User: The target is a GntR family transcriptional regulator from Cetobacterium: MMVIKKKKSIREQVYDYLKDEIVNGKIKEGSRIVEEEFAEKLNISRTPLREAIRMLELEGLIEAREKGGVTVPKTTKKDVEEVVKIRIALETVIFEELFERVTKKDIERLEENVAKAAAIVNDEEKSLEVFKYFSEFNKILYSISDLPRVVTLINNLNLYLKKFRKISAENNNRRLSAHRDHAKIVELIKAGNKEEAIAVNRKHLLEAKEFLIKQVES

The starting design is a 66-residue minibinder: MSELERLFRAESIPREEFGNGEETKSMIRWLIRNFAARLLREADRGEDPDENRAQAEALLAMLPNV

This is the structural model for those sequences.
Amino acid sequence: MMVIKKKKSIREQVYDYLKDEIVNGKIKEGSRIVEEEFAEKLNISRTPLREAIRMLELEGLIEAREKGGVTVPKTTKKDVEEVVKIRIALETVIFEELFERVTKKDIERLEENVAKAAAIVNDEEKSLEVFKYFSEFNKILYSISDLPRVVTLINNLNLYLKKFRKISAENNNRRLSAHRDHAKIVELIKAGNKEEAIAVNRKHLLEAKEFLIKQVES
Amino acid sequence: MSELERLFRAESIPREEFGNGEETKSMIRWLIRNFAARLLREADRGEDPDENRAQAEALLAMLPNV
């Protein structure tokens, strides 16, 4: 049976485009979004552009200025602290549910991921590849919980931290520590030790916070 | 049951995990804004558009009271 799907609106296409430009750093922190330039570049009217900007503002990726206009906000130490606190709370929800659902096959997927990361974690030239395995680890973990709305929130939250991925990946201590924590979490899942897995994950995120705060200008 | 608690339960997020301090209000506002943004994107894709827009507006109306 064929289902006819509506294609994306201009507003949604503009939203996706701007979000990608902001998240990947093509529109720099602190810079102003110049509506006339973007509307002209995309060959669209200002209405769908303003609506896309409003959606980005709701998500915190753009902020209104007191004197009008919008900018890409600069990340502050307070922002990093808040982002990590929210992430801890949401990932705790993930862990509470995943222990009710995890299967032996899920554990094998997590173990395979940890083993692949282990094979290259000490190779500085493969640092970004290691972080791809770390991202995949989280994706597997979140999927076990079957909480897609919570996962969407976590993914949106992680967009704030995406700019730090490269510097985190290149830091040897951050790679080794993250790998160690993932391996420990799998051991605790296998053992059925929910409370300790939550504690390890919290410590893991707080250690990441401490590193990120050192990267941020106040 | 407060409106905020009902919202968090619908999203499978226990409200009690967040506490009641001033720093918590900032996190709750962020969550409310993100729920509303999701509903608006769903409405734009034609998913129950009138209902999803109305729900998004109701969520955003909660912000002054957080």

Where does it sit?

Reply: Its second helix lies across the target's Leu58, Ile86 and Leu153, with charged residues nearby, while its first helix meets the target's Ala89, Leu90 and Val93. All structures and binding outcomes here are computed, not measured.

User: Rate E17N in the binder: helps, hurts, or neutral?

Reply: Neutral, as predicted. In helix 1, Glu17 grazes the target's Thr92, whereas Asn17 hydrogen-bonds to its Ala89 backbone. The binder's Pro14 loses its packing, perhaps offsetting that bond. The starting design remains the current lead.

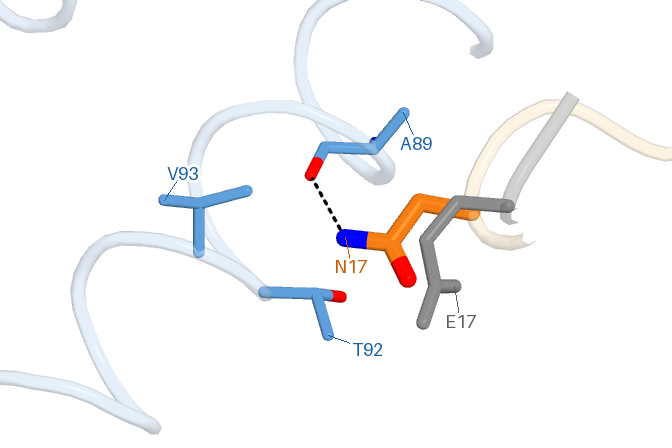
E17N, with the old side chain gray, the new one orange, and target residues Ala89, Thr92 and Val93 blue. Each close-up shows one of several predicted models, with close polar atoms joined by dashes; the text follows the consensus of the predictions, so the two can differ.

User: Does E23Q strengthen, weaken or preserve binding?

Reply: Weakens, by this estimate. Glu23 in helix 2 only brushes the target's Lys85, and the variant cannot be placed reliably, so the cause is unclear.

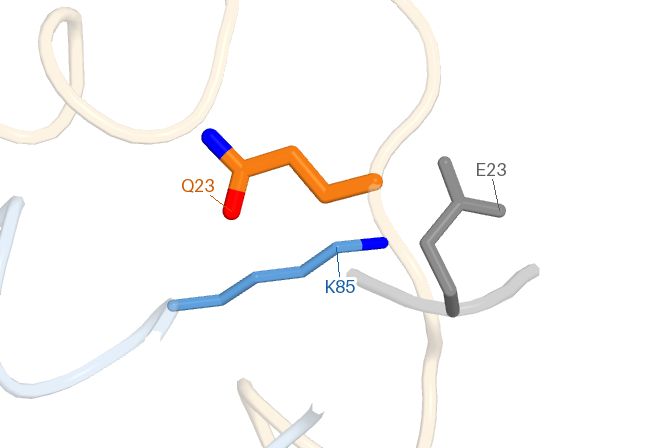
E23Q laid onto the earlier pose, beside target Lys85.

User: If we make E11K, S12A and M27S, do we lose affinity?

Reply: Yes, predicted affinity falls. Glu11 pairs with the target's Arg149, Met27 rests against its Lys85 and Ile86, and Ser12 makes little contact. Charge reversal or lost packing could matter, but the new pose is uncertain.

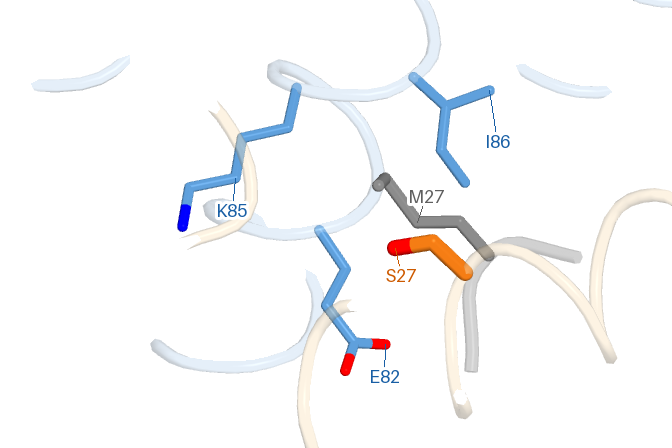
M27S with target Glu82, Lys85 and Ile86.

User: How does R33L rate?

Reply: It hurts, in the prediction. Arg33 in helix 2 skims the target's Leu58. Leucine might seem a natural partner there, but the variant has no dependable pose to interpret.

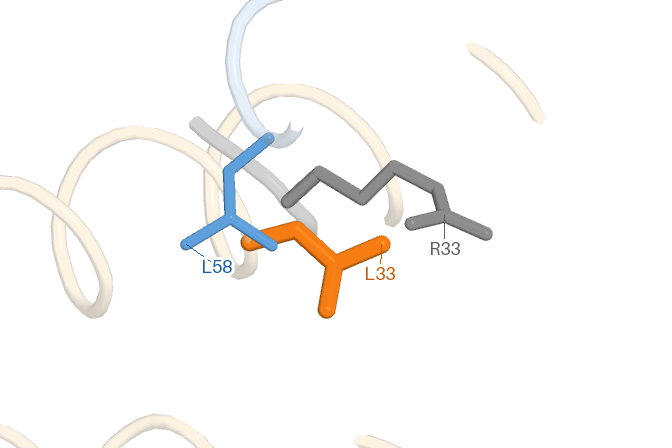
R33L laid onto the earlier pose, beside target Leu58.

User: What is your best estimate for E5D?

Reply: It strengthens predicted binding and gives the new current lead. Neither glutamate nor the shorter aspartate at this helix 1 position touches the target steadily, so contacts don't explain the gain.

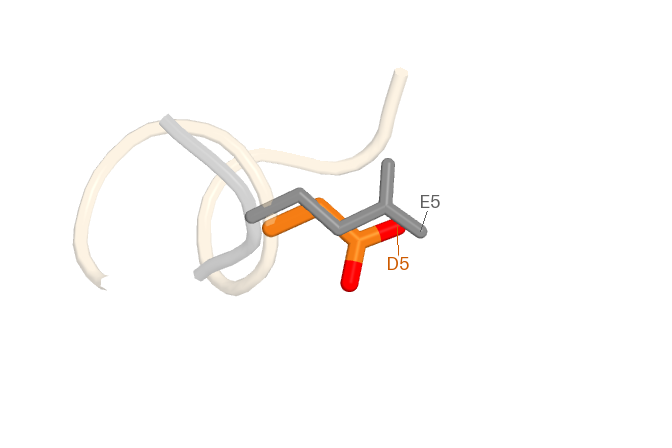
E5D, with no target residue close enough to draw.

User: Do N34I and L60A cost affinity?

Reply: Yes, predicted affinity falls sharply. Asn34 hydrogen-bonds to the target's Asn156, and Leu60 in helix 3 lies against its Leu58. Isoleucine's side chain cannot make that bond and alanine has less reach. Either could matter, and the variant's placement is unresolved.

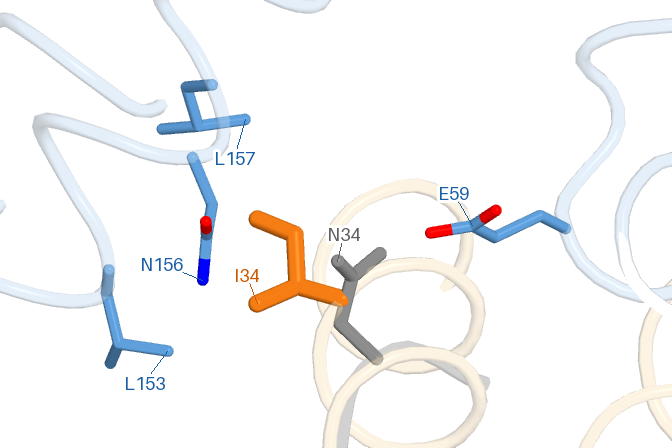
N34I with target Glu59, Leu153, Asn156 and Leu157.

User: Rate L31N, R38D and R41E together.

Reply: They hurt badly, as modelled, leaving no reliable pose. In the current lead, Leu31 meets the target's Leu153, Arg38 crowds its Arg149, and Arg41 engages its Tyr15, Met55 and Glu59. Lost packing and an acid facing Glu59 may outweigh any relief from repulsion at position 38.

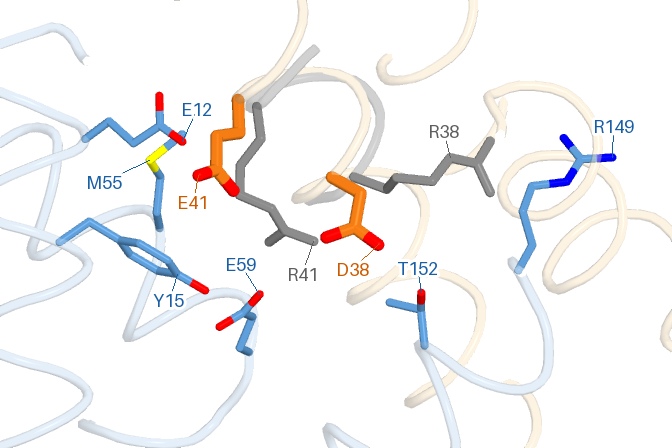
R41E and R38D laid onto the earlier pose, with target Tyr15, Glu59 and Arg149.

User: Would E17Q with M27A strengthen, weaken or preserve binding?

Reply: Preserve it, by this estimate. Gln17 settles more closely against the target's Thr92 and Val93, while the small Ala27 keeps methionine's contact with its Ile86 but loses Lys85. Neither substitution is kept.

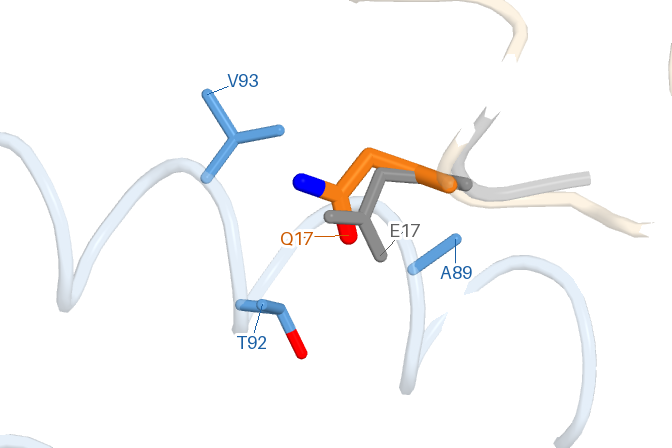
E17Q with target Ala89, Thr92 and Val93.

User: If we make E17N and R38I, do we lose affinity?

Reply: No, predicted affinity rises greatly, and both carry forward. Asn17 again bonds to the target's Ala89 backbone. Ile38 removes a positive charge beside the target's Arg149 and nestles against that residue, Thr152 and Leu153. E17N alone is neutral in the first round, which points toward R38I, though no round isolates it.

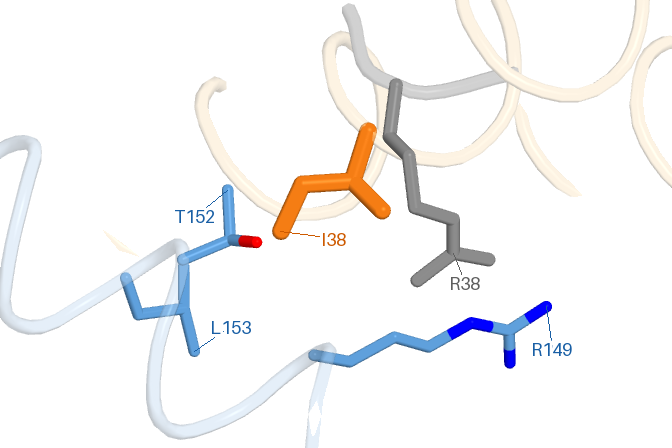
R38I with target Arg149, Thr152 and Leu153.

User: Do E23Q, I32L and A58S help, hurt or change nothing?

Reply: They hurt severely, in the prediction. Gln23 gains a hydrogen bond to the target's Lys85, while positions 32 and 58 make no steady contact before or after. Helix 1 contacts rearrange, and the binder's Glu11 loses its salt bridge, which may contribute.

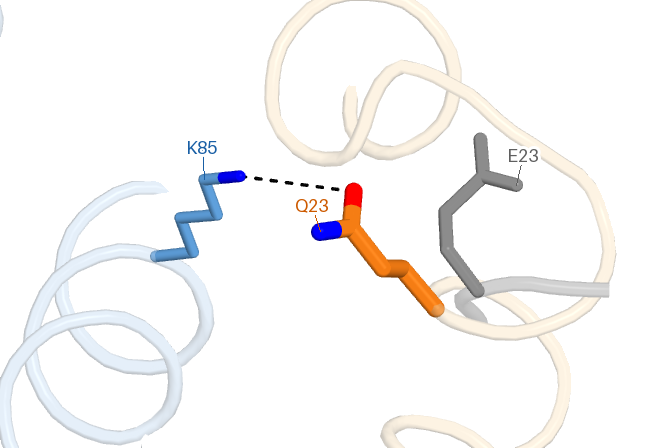
E23Q with target Lys85.

User: And your estimate for E23Q alone on the current lead?

Reply: Much weaker predicted binding. Glu23 has no steady partner, whereas Gln23 touches and hydrogen-bonds to the target's Lys85. These contacts don't explain the drop, and an added bond evidently guarantees nothing.

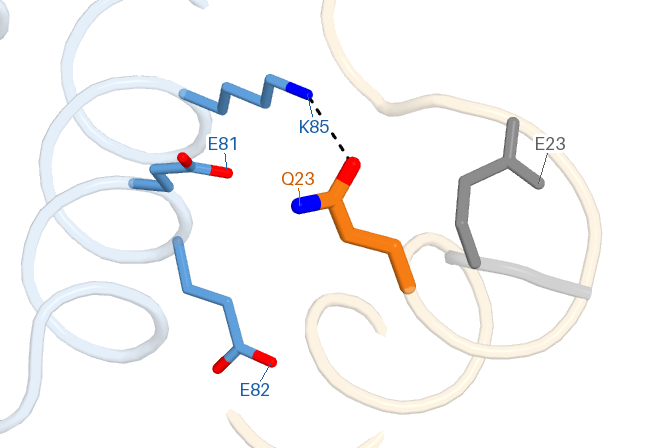
E23Q with target Glu81, Glu82 and Lys85.

User: Do we lose affinity with E11I, P14L and E23Q?

Reply: No, the predicted gain is large, making this the current lead. Ile11 gives up the salt bridge to the target's Arg149. Leu14 packs against the target's Ala89, where proline only grazes Val93, and Gln23 engages its Glu82 and Lys85.

The pose shifts too: binder Glu3 reaches the target's Arg149 backbone, and binder Asn17 loses its hydrogen bond. Removing proline may let helix 1 settle differently, but no single substitution can take credit. E23Q, harmful alone, fits within this combination.

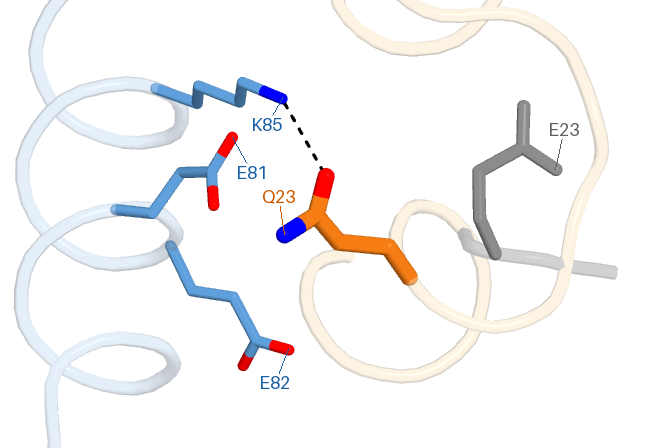
E23Q beside target Glu81, Glu82 and Lys85.

User: Rate D44Q.

Reply: Predicted neutral, so it isn't kept. In helix 2, Asp44 forms a salt bridge with the target's Arg11. Gln44 leans against that arginine instead, suggesting the charge is dispensable.

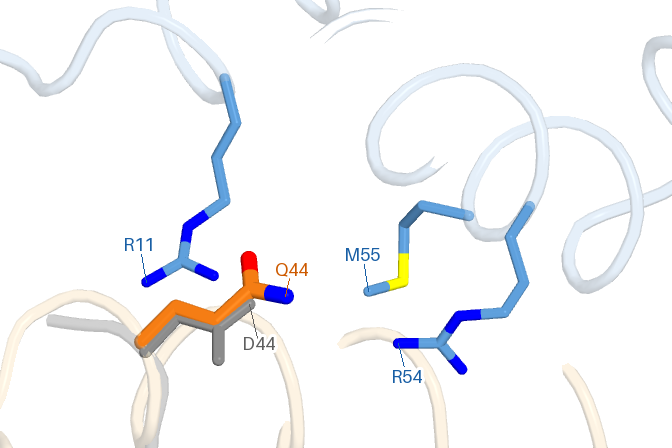
D44Q with target Arg11, Arg54 and Met55.

User: What do you expect from L14F, R33W and D44S?

Reply: Weaker binding, by this estimate. Phe14 spreads from the target's Ala89 onto Lys85 and Ile86, Trp33 keeps arginine's contact with its Leu58, and Ser44 abandons its Arg11. The binder's Ser26 and Asn34 also lose hydrogen bonds, so the cause could be shared.

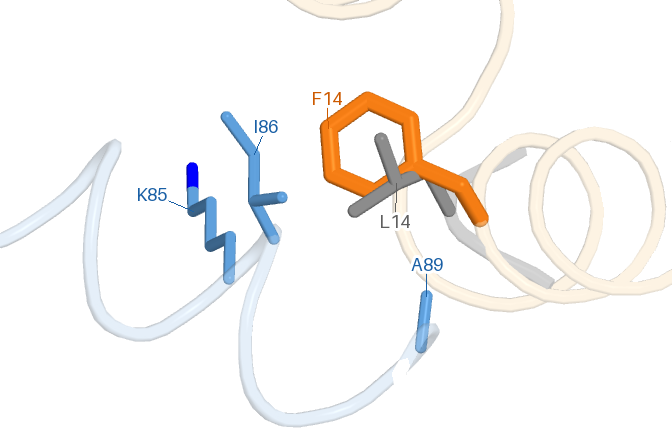
L14F with target Lys85, Ile86 and Ala89.

User: If we make A10W, do we lose affinity?

Reply: Yes, modelled affinity falls. Ala10 hardly reaches the target, while tryptophan covers its Leu90, Val93, Val150 and Leu153. However, binder Glu3 trades its backbone bond and some packing for a salt bridge, so the bulk may disturb how helix 1 sits.

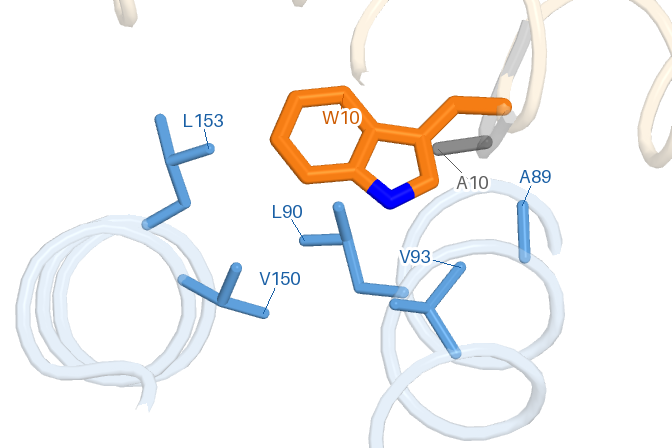
A10W with target Leu90, Val93, Val150 and Leu153.

User: F35Y: helps, hurts, or neutral?

Reply: Neutral, as computed. Both rings rest against the target's Arg149, and tyrosine's hydrogen bond to it brings no clear benefit. Phe35 stays in helix 2.

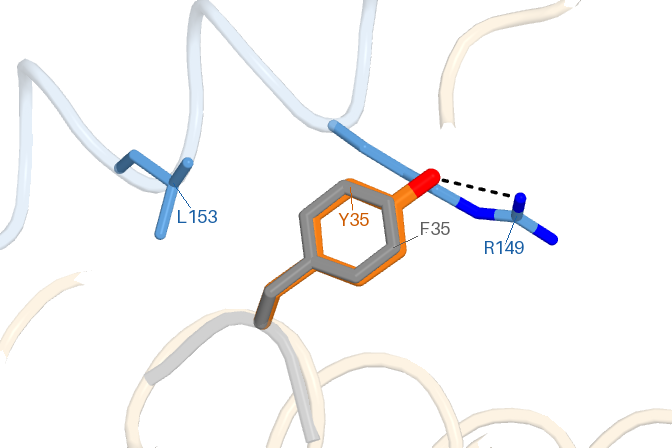
F35Y with target Arg149 and Leu153.

User: Does N34K strengthen, weaken or preserve binding?

Reply: Weakens, by this estimate. Like asparagine, lysine touches the target's Glu59 and bonds to its backbone, with no salt bridge added. The binder's Ala37 loses contact with that glutamate, hinting that the longer chain fits less well.

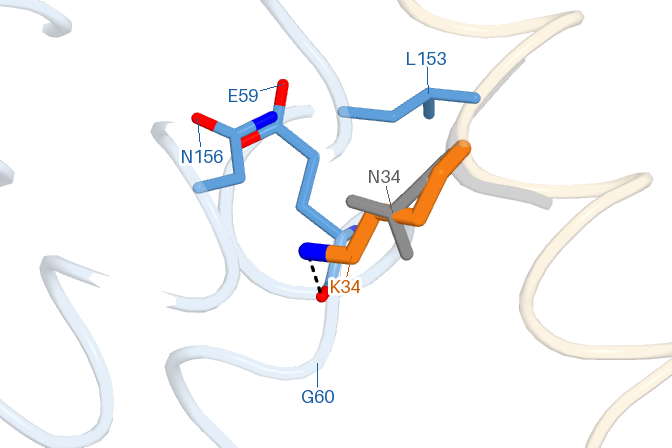
N34K with target Glu59, Gly60, Leu153 and Asn156.

User: Do L14I and D44L cost affinity?

Reply: No, predicted affinity is kept. Ile14 retains the target's Ala89 and adds Ile86, while Leu44 replaces the salt bridge to its Arg11 with packing. The current lead is unchanged.

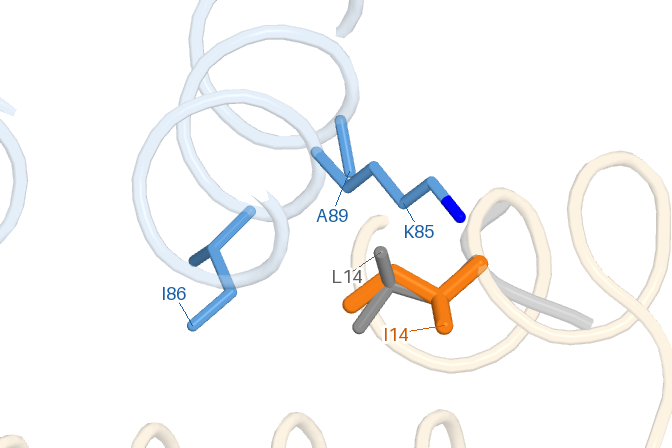
L14I with target Lys85, Ile86 and Ala89.

User: Which design comes out best?

Reply: The one carrying E5D, E11I, P14L, E17N, E23Q and R38I, with a confidently modelled interface and far better predicted binding than the start: MSELDRLFRAISILRENFGNGEQTKSMIRWLIRNFAAILLREADRGEDPDENRAQAEALLAMLPNV

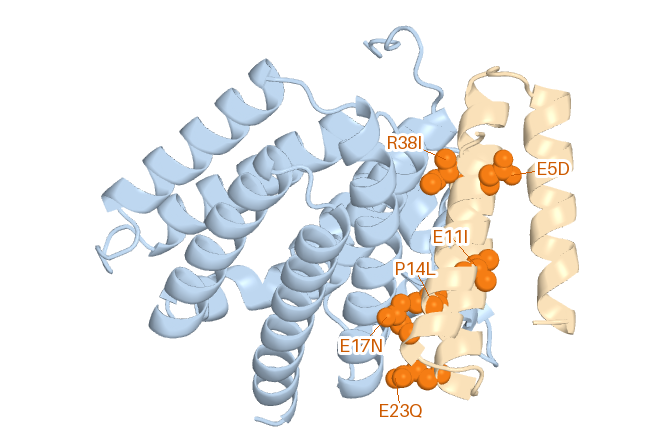
The final complex, with the target pale blue, the binder pale orange and the changed side chains as orange spheres.

User: What does this target want from a binder?

Reply: The predictions favor a hydrophobic face on helix 2. Binder Met27, Trp30 and Leu31 surround the target's Ile86, while Phe35 and Ile38 offer uncharged surfaces to its Arg149. Polar partners border that face: binder Gln23 and Ser26 meet the target's Lys85 and Glu82, Asn34 bonds to its Glu59 backbone, and Arg41 and Arg45 pair with its acidic Glu12.

On helix 1, they favor aliphatic side chains at 13 and 14 against the target's Ala89, with binder Glu3 bonding to the target's backbone and Arg6 and Arg9 pairing with its Glu97 and Glu96. Binder position 35 accepts tyrosine, and 44 tolerates side chains that still reach the target's Arg11.

They disfavor tryptophan at 10, lysine at 34, leucine at 33, and combinations that strip helix 2 of its contacts. Gln23 is favored only alongside Ile11 and Leu14, so each added contact needs judging within the whole pose.